# Reshaping a minibinder against ribosomal RNA methyltransferase H

Our target was ribosomal RNA large subunit methyltransferase H from the Patescibacteria group, or possibly one domain of it. The site was a surface of helices and neighbouring loops, where aromatic and aliphatic side chains lay among charged ones.

The target sequence: MDIRLICVGRLKENHWSGAQKEYLKRLRPYLRLKVEEVEAEPISRTVPPEESKRRESERLSDRLTDDELIVVLDRRGDRLPSGDFARFLRQEGEPGRRLTFVVGGTTGLSDELLARSQKKISLSEMTFPHELARVILLEQLYRAMTILTGKRYHY

The starting minibinder, 66 residues long: SLREEIRRRLRAIFEYYSGEGGSSAQFVDGLMAILPDMNDEERDMFYAVLAEVSEEVRAEAAAASS

Backbone model:
């Protein structure tokens, strides 16, 4: 299964960047998984939230092609129980098609980028900081792979 | 309550990771020790509490370094 994550910015907190590395290591037996980062556009006196969102969304869009299935993380997207998410990955992750997850920055994703996506999913009804959203996505991917292979966490 | 128990366990994980130089593997192991038996509703609560605790830890670190 070929999965790509395209995200805004780098992980700044050590525990999040460390968690990402560890999840990528644990996912390696199950997935071909690549994380790509585009440059963040921080909010400032000269860069209001809507301009930050627009610039970041353009950078994300420039990395996308028509031959991949684009899945965006959006608060208003579908809430998928773990079993449904696992089935989604199995059904759509067939050979010859890449699943690309798009994780926006603090300001989210533009309407144009959302309209381009084939699927919108939500991690929670609550808004998470973008660093945590990436880590939660990686955890949900790991859980989905254990479901599909019949393995369980053992502790 | 379950929420308070999750919060207590998450606080301990963050404090261990930051205090004595805990590894990223230990951090993730701590999270995964809590998660496997949770249903989807309990996991959503876990993520919400994780977000709360992580913000508290960030704020505590910022206050300590000012």
């Amino acid at each position: 299964m070929d999965i790509r994550l395209i995200c805004v910015g780098r992980l700044k907190e050590n525990h999040w960047s460390g968690a990402q590395k560890e999840y990528l290591k644990r996912l390696r037996p199950y997935l071909r998984l690549k994380v790509e980062e585009v440059e963040a556009e921080p909010i400032s006196r000269t860069v209001p939230p809507e301009e930050s969102k627009r610039r970041e969304s353009e950078r994300l869009s420039d990395r996308l092609t028509d031959d991949e299935l684009i899945v965006v993380l959006d608060r208003r997207g579908d809430r998928l129980p773990s079993g449904d998410f696992a089935r989604f990955l199995r059904q759509e992750g067939e050979p010859g098609r890449r699943l690309t997850f798009v994780v926006g920055g603090t300001t989210g994703l533009s309407d144009e980028l959302l309209a381009r996506s084939q699927k919108k999913i939500s991690l929670s009804e609550m808004t998470f900081p973008h660093e945590l959203a990436r880590v939660i996505l990686l955890e949900q991917l790991y859980r989905a792979m254990t479901i599909l292979t019949g393995k369980r966490y053992h502790y | 309550s379950l929420r308070e128990e999750i919060r207590r366990r998450l606080r301990a994980i963050f404090e261990y990771y930051s205090g004595e130089g805990g590894s990223s593997a230990q951090f993730v192991d701590g999270l995964m020790a809590i998660l496997p038996d949770m249903n989807d509703e309990e996991r959503d609560m876990f993520y919400a509490v994780l977000a709360e605790v992580s913000e508290e830890v960030r704020a505590e670190a910022a206050a300590a370094s000012s």

Every structure and binding outcome I describe came from computation, and none was measured.

Let me walk you around the starting complex. On the binder's first helix, Phe14 rested against target His15 and Trp16. On its second, Phe27, Val28 and Met32 covered a stretch that included target Ala19, Tyr23 and Tyr142, while Asp29 formed a salt bridge with target Arg26. On its third, Tyr47 lay against target Phe128, Ile136 and Gln140 and hydrogen-bonded to Glu139. A script chose the changes, and each candidate was built on and compared with the best design so far, which I'll call the template.

## 1. Phe14→Asp, Ala25→Glu and Ala51→Val

Phe14→Asp, Ala25→Glu and Ala51→Val against this target: probable impairment. In the template, Phe14 had leaned on target His15 and Trp16, Ala25 had grazed target Glu22 and Arg26, and Ala51 had met target Phe128. The candidate could not be placed reliably. Aspartate may have been a poor substitute for a ring beside aromatic partners, but the three changes could not be separated.

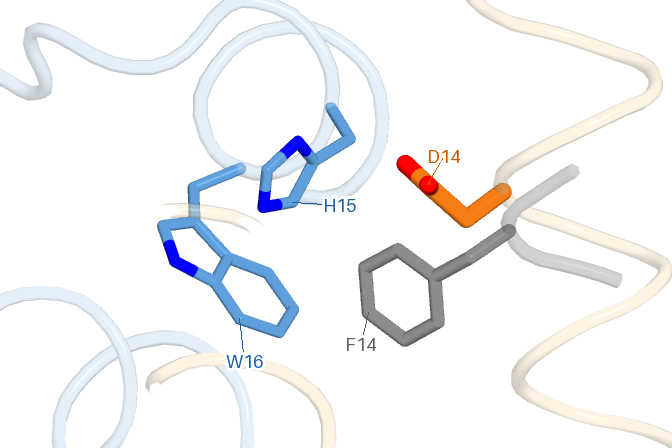
Phe14→Asp overlaid on the template's pose by target His15 and Trp16, with the old side chain gray, the new one orange and target residues blue. The close-ups each come from a single predicted structure, whose polar contacts are dashed; only those that persist from model to model count as bonds in the text.

## 2. Asp29→Phe, Tyr47→Asp and Ala51→Val

If I had to sum up the prediction for Asp29→Phe, Tyr47→Asp and Ala51→Val, it'd be much worse. No trustworthy complex emerged. The binder gave up the charge that had paired with target Arg26, and swapped the ring beside target Phe128 and Ile136 for an acid that Glu139 might repel. Either could have hurt, as could the bulkier valine.

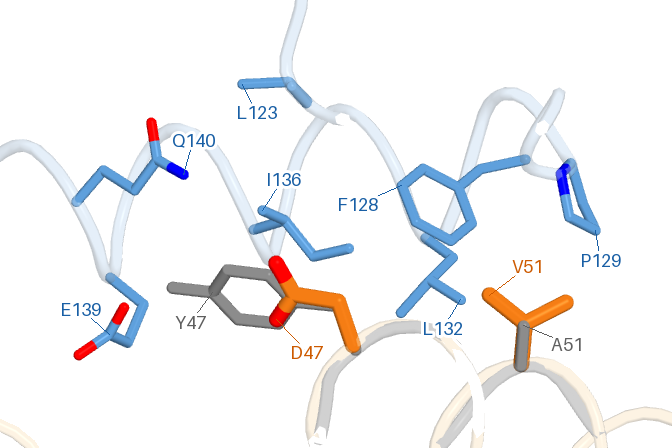
Tyr47→Asp and Ala51→Val overlaid on the template's pose, with target residues including Phe128, Ile136 and Glu139.

## 3. Met32→Phe and Tyr47→Asn

Two changes were made to the binder: Met32→Phe and Tyr47→Asn. The predicted outcome was a steep decline, with the binding position left uncertain. Flexible Met32 had fitted among target Tyr23, Tyr142 and Tyr153, where a rigid ring might not. Asparagine was also probably too short to replace the binder's tyrosine against target Ile136 and Glu139.

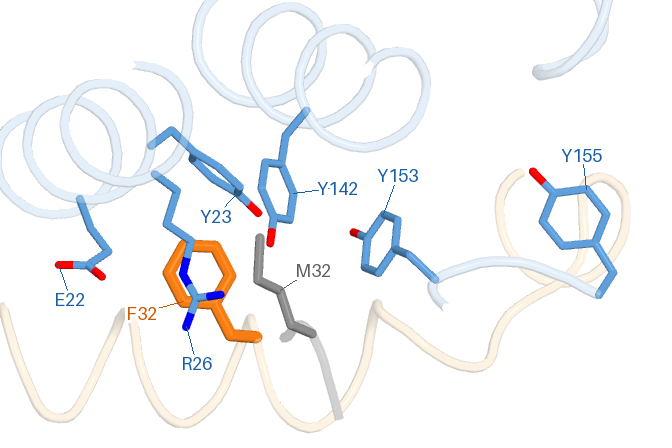
Met32→Phe among target residues including Tyr23, Tyr142 and Tyr153.

## 4. Leu31→Asp and Arg43→Glu

Leu31→Asp with Arg43→Glu made predicted binding far weaker, and gave no dependable structure. Arg43 had hydrogen-bonded to target Ser82 and lain against target Arg143, so any benefit from removing that like-charge pairing was evidently outweighed. Glutamate may have repelled target Glu139 instead. Binder Leu31 had no consistent partner on the target, but a charge there could have disturbed the binder's own packing.

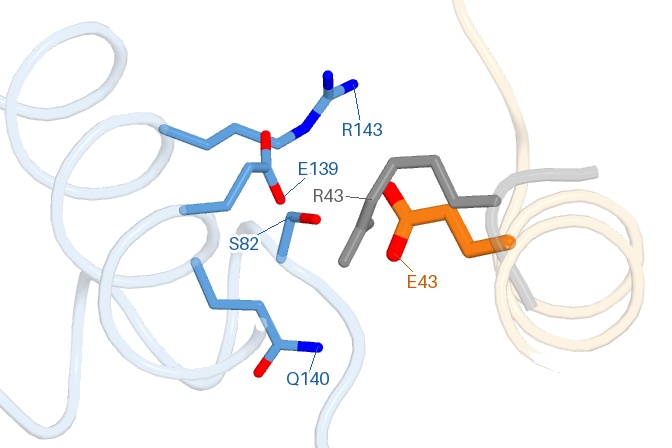
Arg43→Glu overlaid on the template's pose near target Ser82, Glu139, Gln140 and Arg143.

## 5. Ser18→Tyr

Ser18→Tyr on its own: probable impairment. The serine had made no lasting contact with the target, and the candidate had no reliable placement, so the contacts offered no explanation. The starting design remained the template.

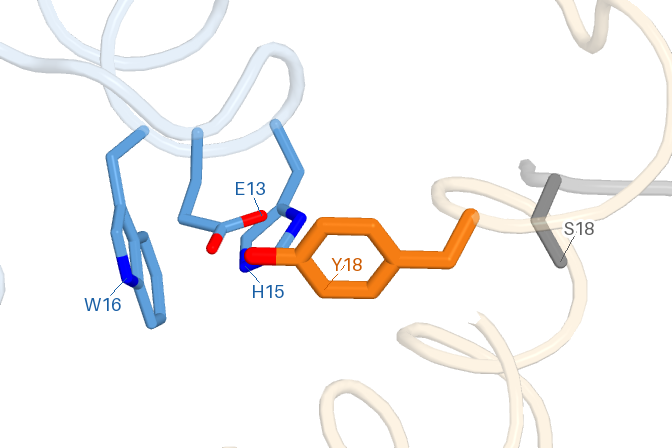
Ser18→Tyr overlaid on the template's pose near target Glu13, His15 and Trp16.

## 6. Phe14→Leu and Ala51→Arg

My summary of the prediction for Phe14→Leu with Ala51→Arg would be far worse. Where the binder sat was unresolved. Leucine removed an aromatic face from beside target His15 and Trp16, and arginine put a long, charged chain where a methyl group had met target Phe128. I suspect crowding, though neither change was tested alone.

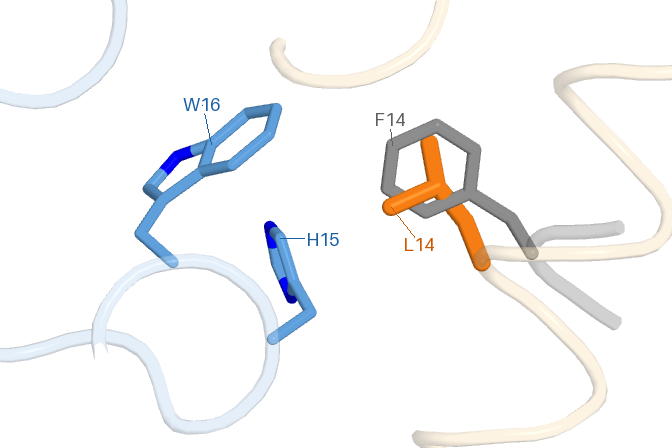
Phe14→Leu overlaid on the template's pose beside target His15 and Trp16.

## 7. Ser18→Tyr and Ser24→Asp

Here the binder received Ser18→Tyr and Ser24→Asp. The outcome for computed binding was a large improvement, and this became the template. Unlike the serine, Tyr18 reached target Asn14 and His15, hydrogen-bonding to the histidine's backbone and side chain. Asp24 sat against target Gly18, as its predecessor had. Elsewhere, binder Ala25 and Ser54 gained hydrogen bonds to target Arg26 and His15, respectively. Binder Phe14 and Phe27 left target Trp16, and binder Met38 lost its backbone bond to target Arg143.

Remember that the tyrosine alone had fared worse. Perhaps the aspartate steadied the start of its helix, or suited the nearby target Lys21, and so let the ring engage. It was never tried without the tyrosine.

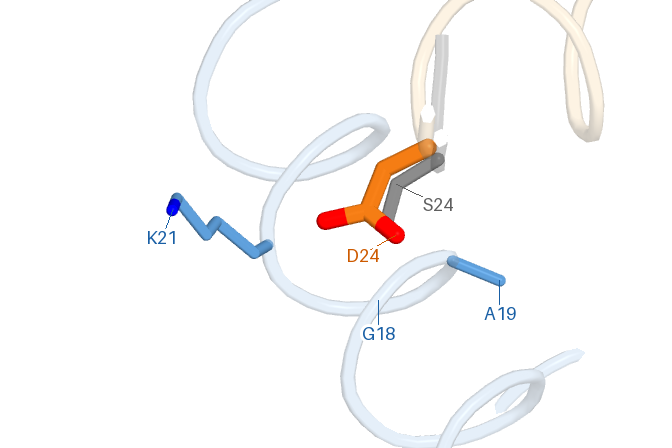
Ser24→Asp beside target Gly18, Ala19 and Lys21.

## 8. Tyr17→Leu and Tyr18→Phe

Tyr17→Leu with Tyr18→Phe made modelled binding much weaker. The tyrosines had held target Asn14 and His15 through packing and hydrogen bonds. Now the binder lay differently, with Leu17 on target Pro129 and Phe18 on target Met126. Neither replacement had a hydroxyl, which suggested that those bonds had helped orient the first helix.

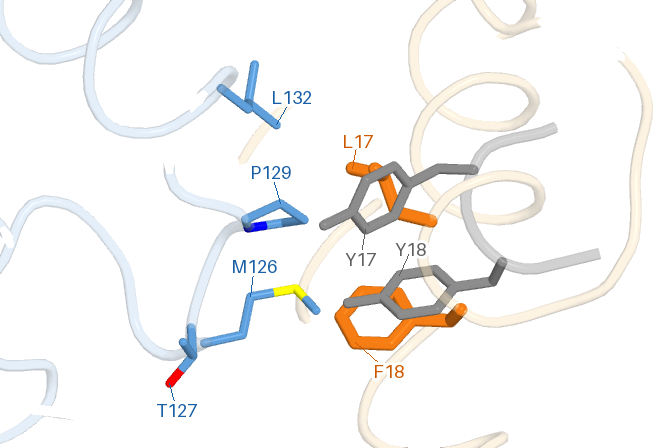
Tyr17→Leu and Tyr18→Phe near target Met126, Thr127, Pro129 and Leu132, with the template overlaid on the new pose.

## 9. Ala25→Tyr

Ala25→Tyr at this site: likely impairment. The backbone hydrogen bond to target Arg26 survived, and the ring added packing against target Glu22 and Arg26. Those contacts didn't explain the decline, but do notice that touching more of the target was no guarantee of a better prediction.

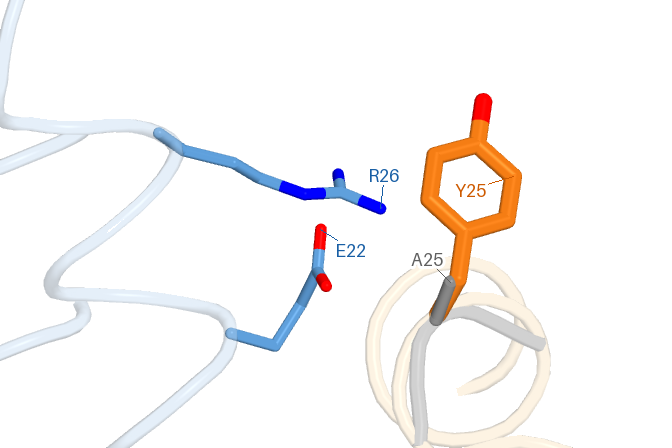
Ala25→Tyr beside target Glu22 and Arg26.

## 10. Phe14→Ile, Asp44→Leu and Leu50→Phe

If I had to sum up Phe14→Ile, Asp44→Leu and Leu50→Phe, the computed verdict would be far worse. Ile14 lost the contact with target His15. Leu44 lay against target Arg79 and Ser124, without the aspartate's salt bridge and hydrogen bond. Phe50 kept target Trp16 and Leu132 as neighbours, possibly with too much bulk. Binder Asp24 gained a salt bridge to target Lys21, while binder Ala25 lost its bond to target Arg26. No single change could be blamed.

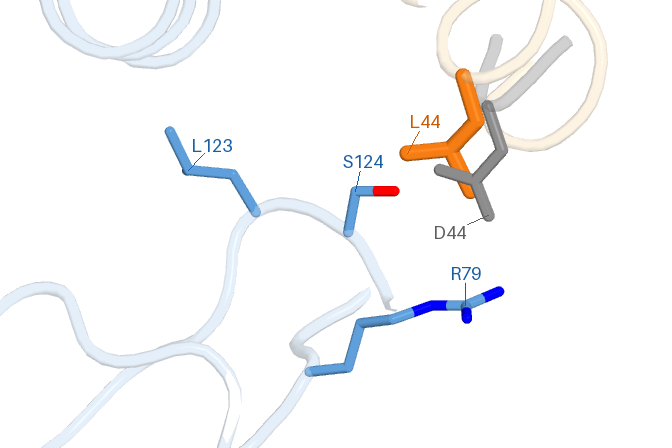
Asp44→Leu beside target Arg79, Leu123 and Ser124.

## 11. Tyr17→Asn and Ala25→Asn

The changes here were Tyr17→Asn and Ala25→Asn, and the predicted result was a sharp decline. The binder took up another arrangement. Its residue 17 moved from target Asn14 and His15 to Pro129, and its residue 25 left target Arg26 to skim Glu13 and His15. Both candidates lacking Tyr17 had moved, hinting at an anchoring role, although each carried a second change.

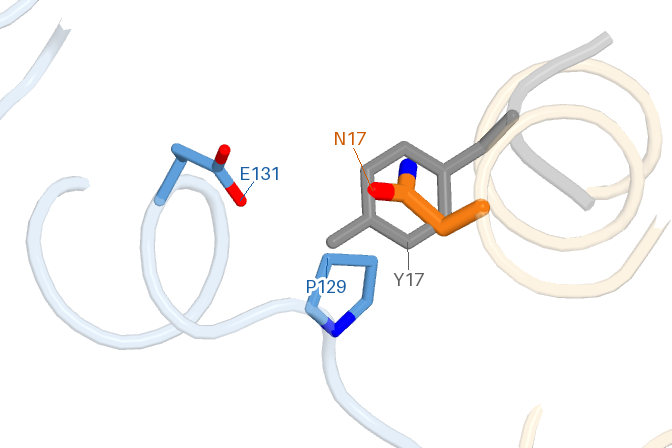
Tyr17→Asn near target Pro129 and Glu131, with the template overlaid on the new pose.

## 12. Asp37→Gly

Asp37→Gly made expected binding far weaker. In the loop between the binder's second and third helices, aspartate had only brushed target Tyr155, and glycine just reached target Tyr153 and His154. Binder Ala25 also lost its hydrogen bond to target Arg26. That seemed little to account for so large a drop, and glycine may have loosened the loop.

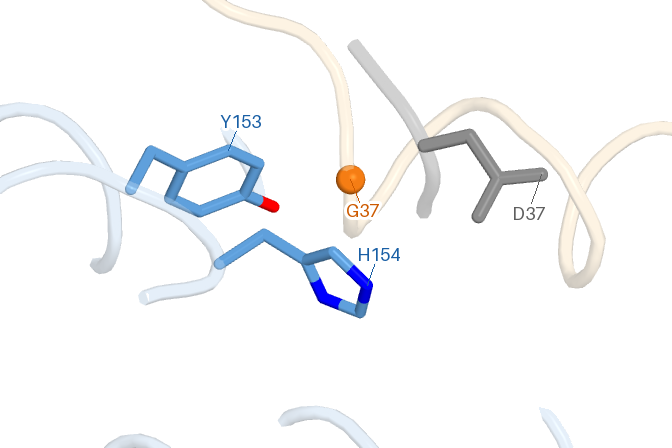
Asp37→Gly near target Tyr153 and His154, with the template overlaid on the new pose.

## 13. Asp37→Val

Asp37→Val in the same loop: probable impairment, and a severe one. There was no credible bound structure to compare with the aspartate's faint touch on target Tyr155. Since both a flexible and a branched replacement fared badly, I'd infer that aspartate supported the shape of the turn.

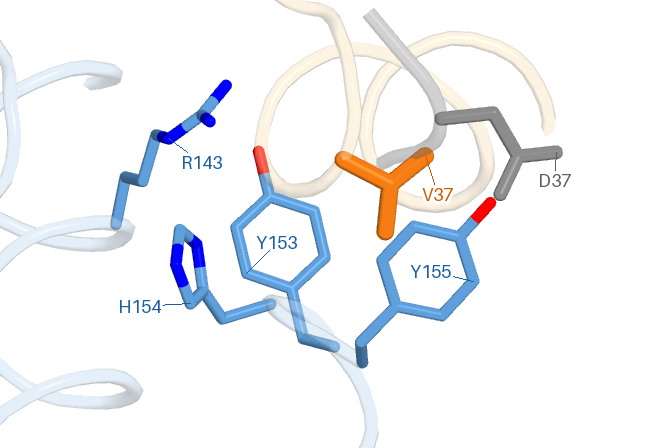
Asp37→Val overlaid on the template's pose near target Arg143, Tyr153, His154 and Tyr155.

## 14. Asp40→Tyr and Tyr47→Arg

In a word, the prediction for Asp40→Tyr with Tyr47→Arg was worse. The binder shifted, and its residue 40 went from target Pro81 to Met126. You might have expected Arg47 to pair with target Glu139, the tyrosine's old partner, but it hydrogen-bonded to target Thr127 and rested on Pro129. The binder's second helix gained some contacts and lost others, which suggested a disturbance across the interface.

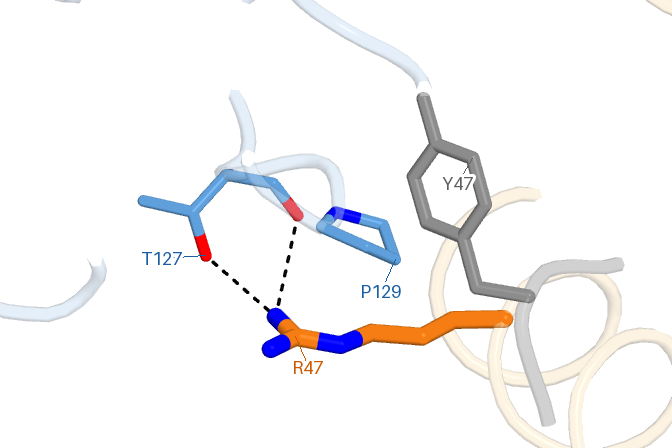
Tyr47→Arg near target Thr127 and Pro129, with the template overlaid on the new pose.

## 15. Pro36→Asp

One change was made to the binder: Pro36→Asp. The predicted outcome was an improvement, and it was carried forward. At the end of the second helix, proline had lightly touched target Tyr153, His154 and Tyr155, whereas aspartate just grazed target Arg143. Binder Asp40 gained a hydrogen bond to the backbone of target Ser82. An acid may have suited these positive surroundings, or removing proline may have relaxed the helix.

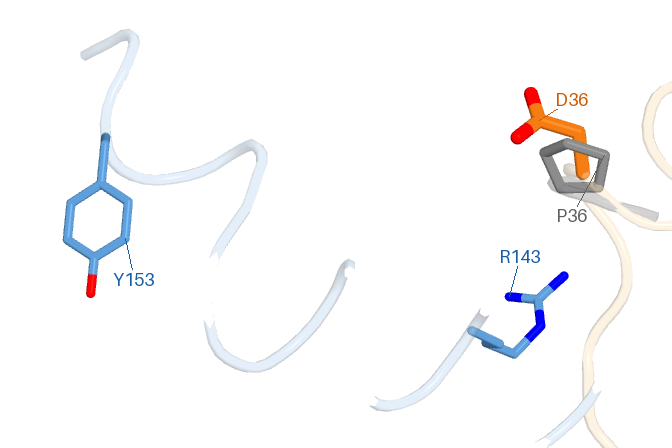
Pro36→Asp near target Arg143 and Tyr153.

## 16. Met32→Leu, Asp44→Leu and Ser54→Gly

Met32→Leu, Asp44→Leu and Ser54→Gly made computed binding stronger, and all three entered the template. Met32 had been touching just target Tyr142, while Leu32 nestled among target Tyr23, Tyr142, Tyr153 and Tyr155. Leu44 traded the salt bridge to target Arg79 for packing on Ser124, and Gly54 kept little of the contact with target Trp16. Binder Arg43 gained a hydrogen bond to target Tyr153. Leucine's hydrophobic fit among the tyrosines was a plausible explanation, but the credit belonged to the set.

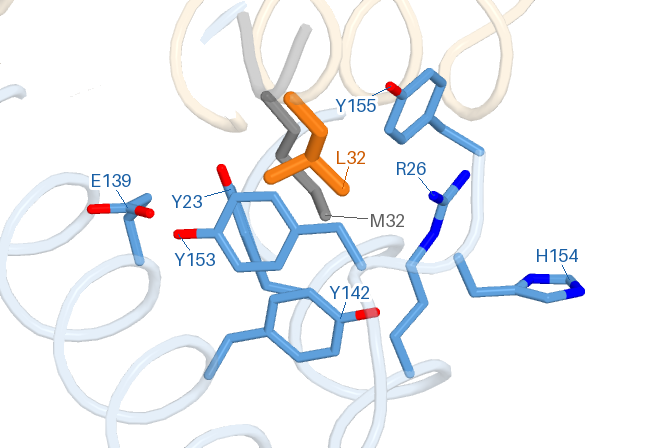
Met32→Leu among target residues including Tyr23, Tyr142, Tyr153 and Tyr155.

## 17. Asp36→Asn

Asp36→Asn against the target: probably a wash. In the updated template, Asp36 formed a salt bridge with target Arg152, lay against Tyr153 and Tyr155, and hydrogen-bonded to the latter. Asparagine kept only a glancing touch on target Tyr153, and binder Leu32 parted from target Tyr23. Apparently those interactions were worth less than they looked. The template kept its aspartate.

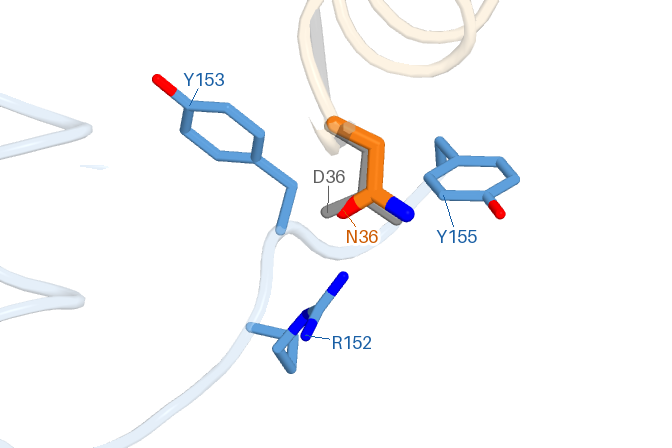
Asp36→Asn beside target Arg152, Tyr153 and Tyr155.

## 18. Asp36→Val

If I had to sum up the prediction for Asp36→Val in a word, it'd be neutral, so the template stood. Valine retained the packing against target Tyr153 and Tyr155 without the salt bridge or hydrogen bond. With acidic, polar and hydrophobic residues faring alike, the earlier gain here had more likely come from removing proline.

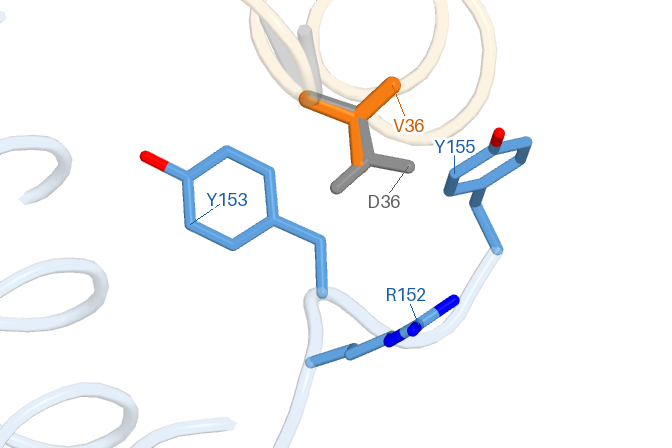
Asp36→Val beside target Arg152, Tyr153 and Tyr155.

## 19. Leu35→Lys

The binder was given Leu35→Lys, and the outcome for predicted binding was a decline. Leucine had rested against target Glu139, and lysine formed a salt bridge with it. Meanwhile, binder Leu32 exchanged target Tyr23 for Glu139, binder Asp36 lost its bridge to target Arg152, and binder Tyr17 lost packing on target Asn14. The new ion pair perhaps failed to repay the cost of taking lysine out of water.

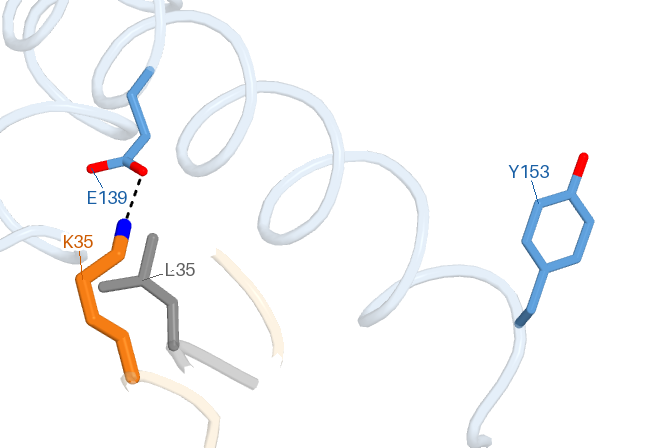
Leu35→Lys beside target Glu139 and Tyr153.

## The best design and what it taught us

The best design was candidate 16, predicted to bind far better than the start, with a confidently modelled interface. It carried Ser18→Tyr, Ser24→Asp, Met32→Leu, Pro36→Asp, Asp44→Leu and Ser54→Gly.

Its sequence: SLREEIRRRLRAIFEYYYGEGGSDAQFVDGLLAILDDMNDEERLMFYAVLAEVGEEVRAEAAAASS

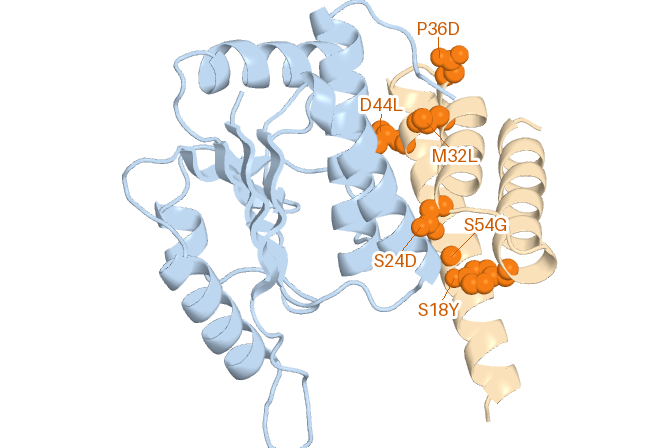
The whole final complex, with the target pale blue, the binder pale orange and side chains that differ from the start as orange spheres.

So what did this target want? On the binder's first helix, the predictions favored aromatic residues around target Asn14 and His15: Phe14 for packing, and tyrosines at 17 and 18 that could also hydrogen-bond. Tyr18 was favored only in the company of binder Asp24.

On the second helix, the favored designs had hydrophobic residues at 27, 28, 32 and 35, with Leu32 among the target's tyrosines and Asp29 facing target Arg26. Binder position 36 took aspartate, asparagine or valine about equally, while the loop preferred aspartate at 37. On the third helix, they kept Asp40 by target Ser82, Arg43 and Tyr47 by target Glu139, Leu50 by target Trp16, and a small Ala51 by target Phe128, though that evidence came from combined changes.

The predictions argued against proline at binder position 36, glycine or valine at 37, tyrosine at 25 and lysine at 35, and every candidate that replaced binder Tyr17 or Tyr47 fared worse. They favored keeping those rings and the hydrophobic packing in place, and an extra salt bridge was not enough to make a better design.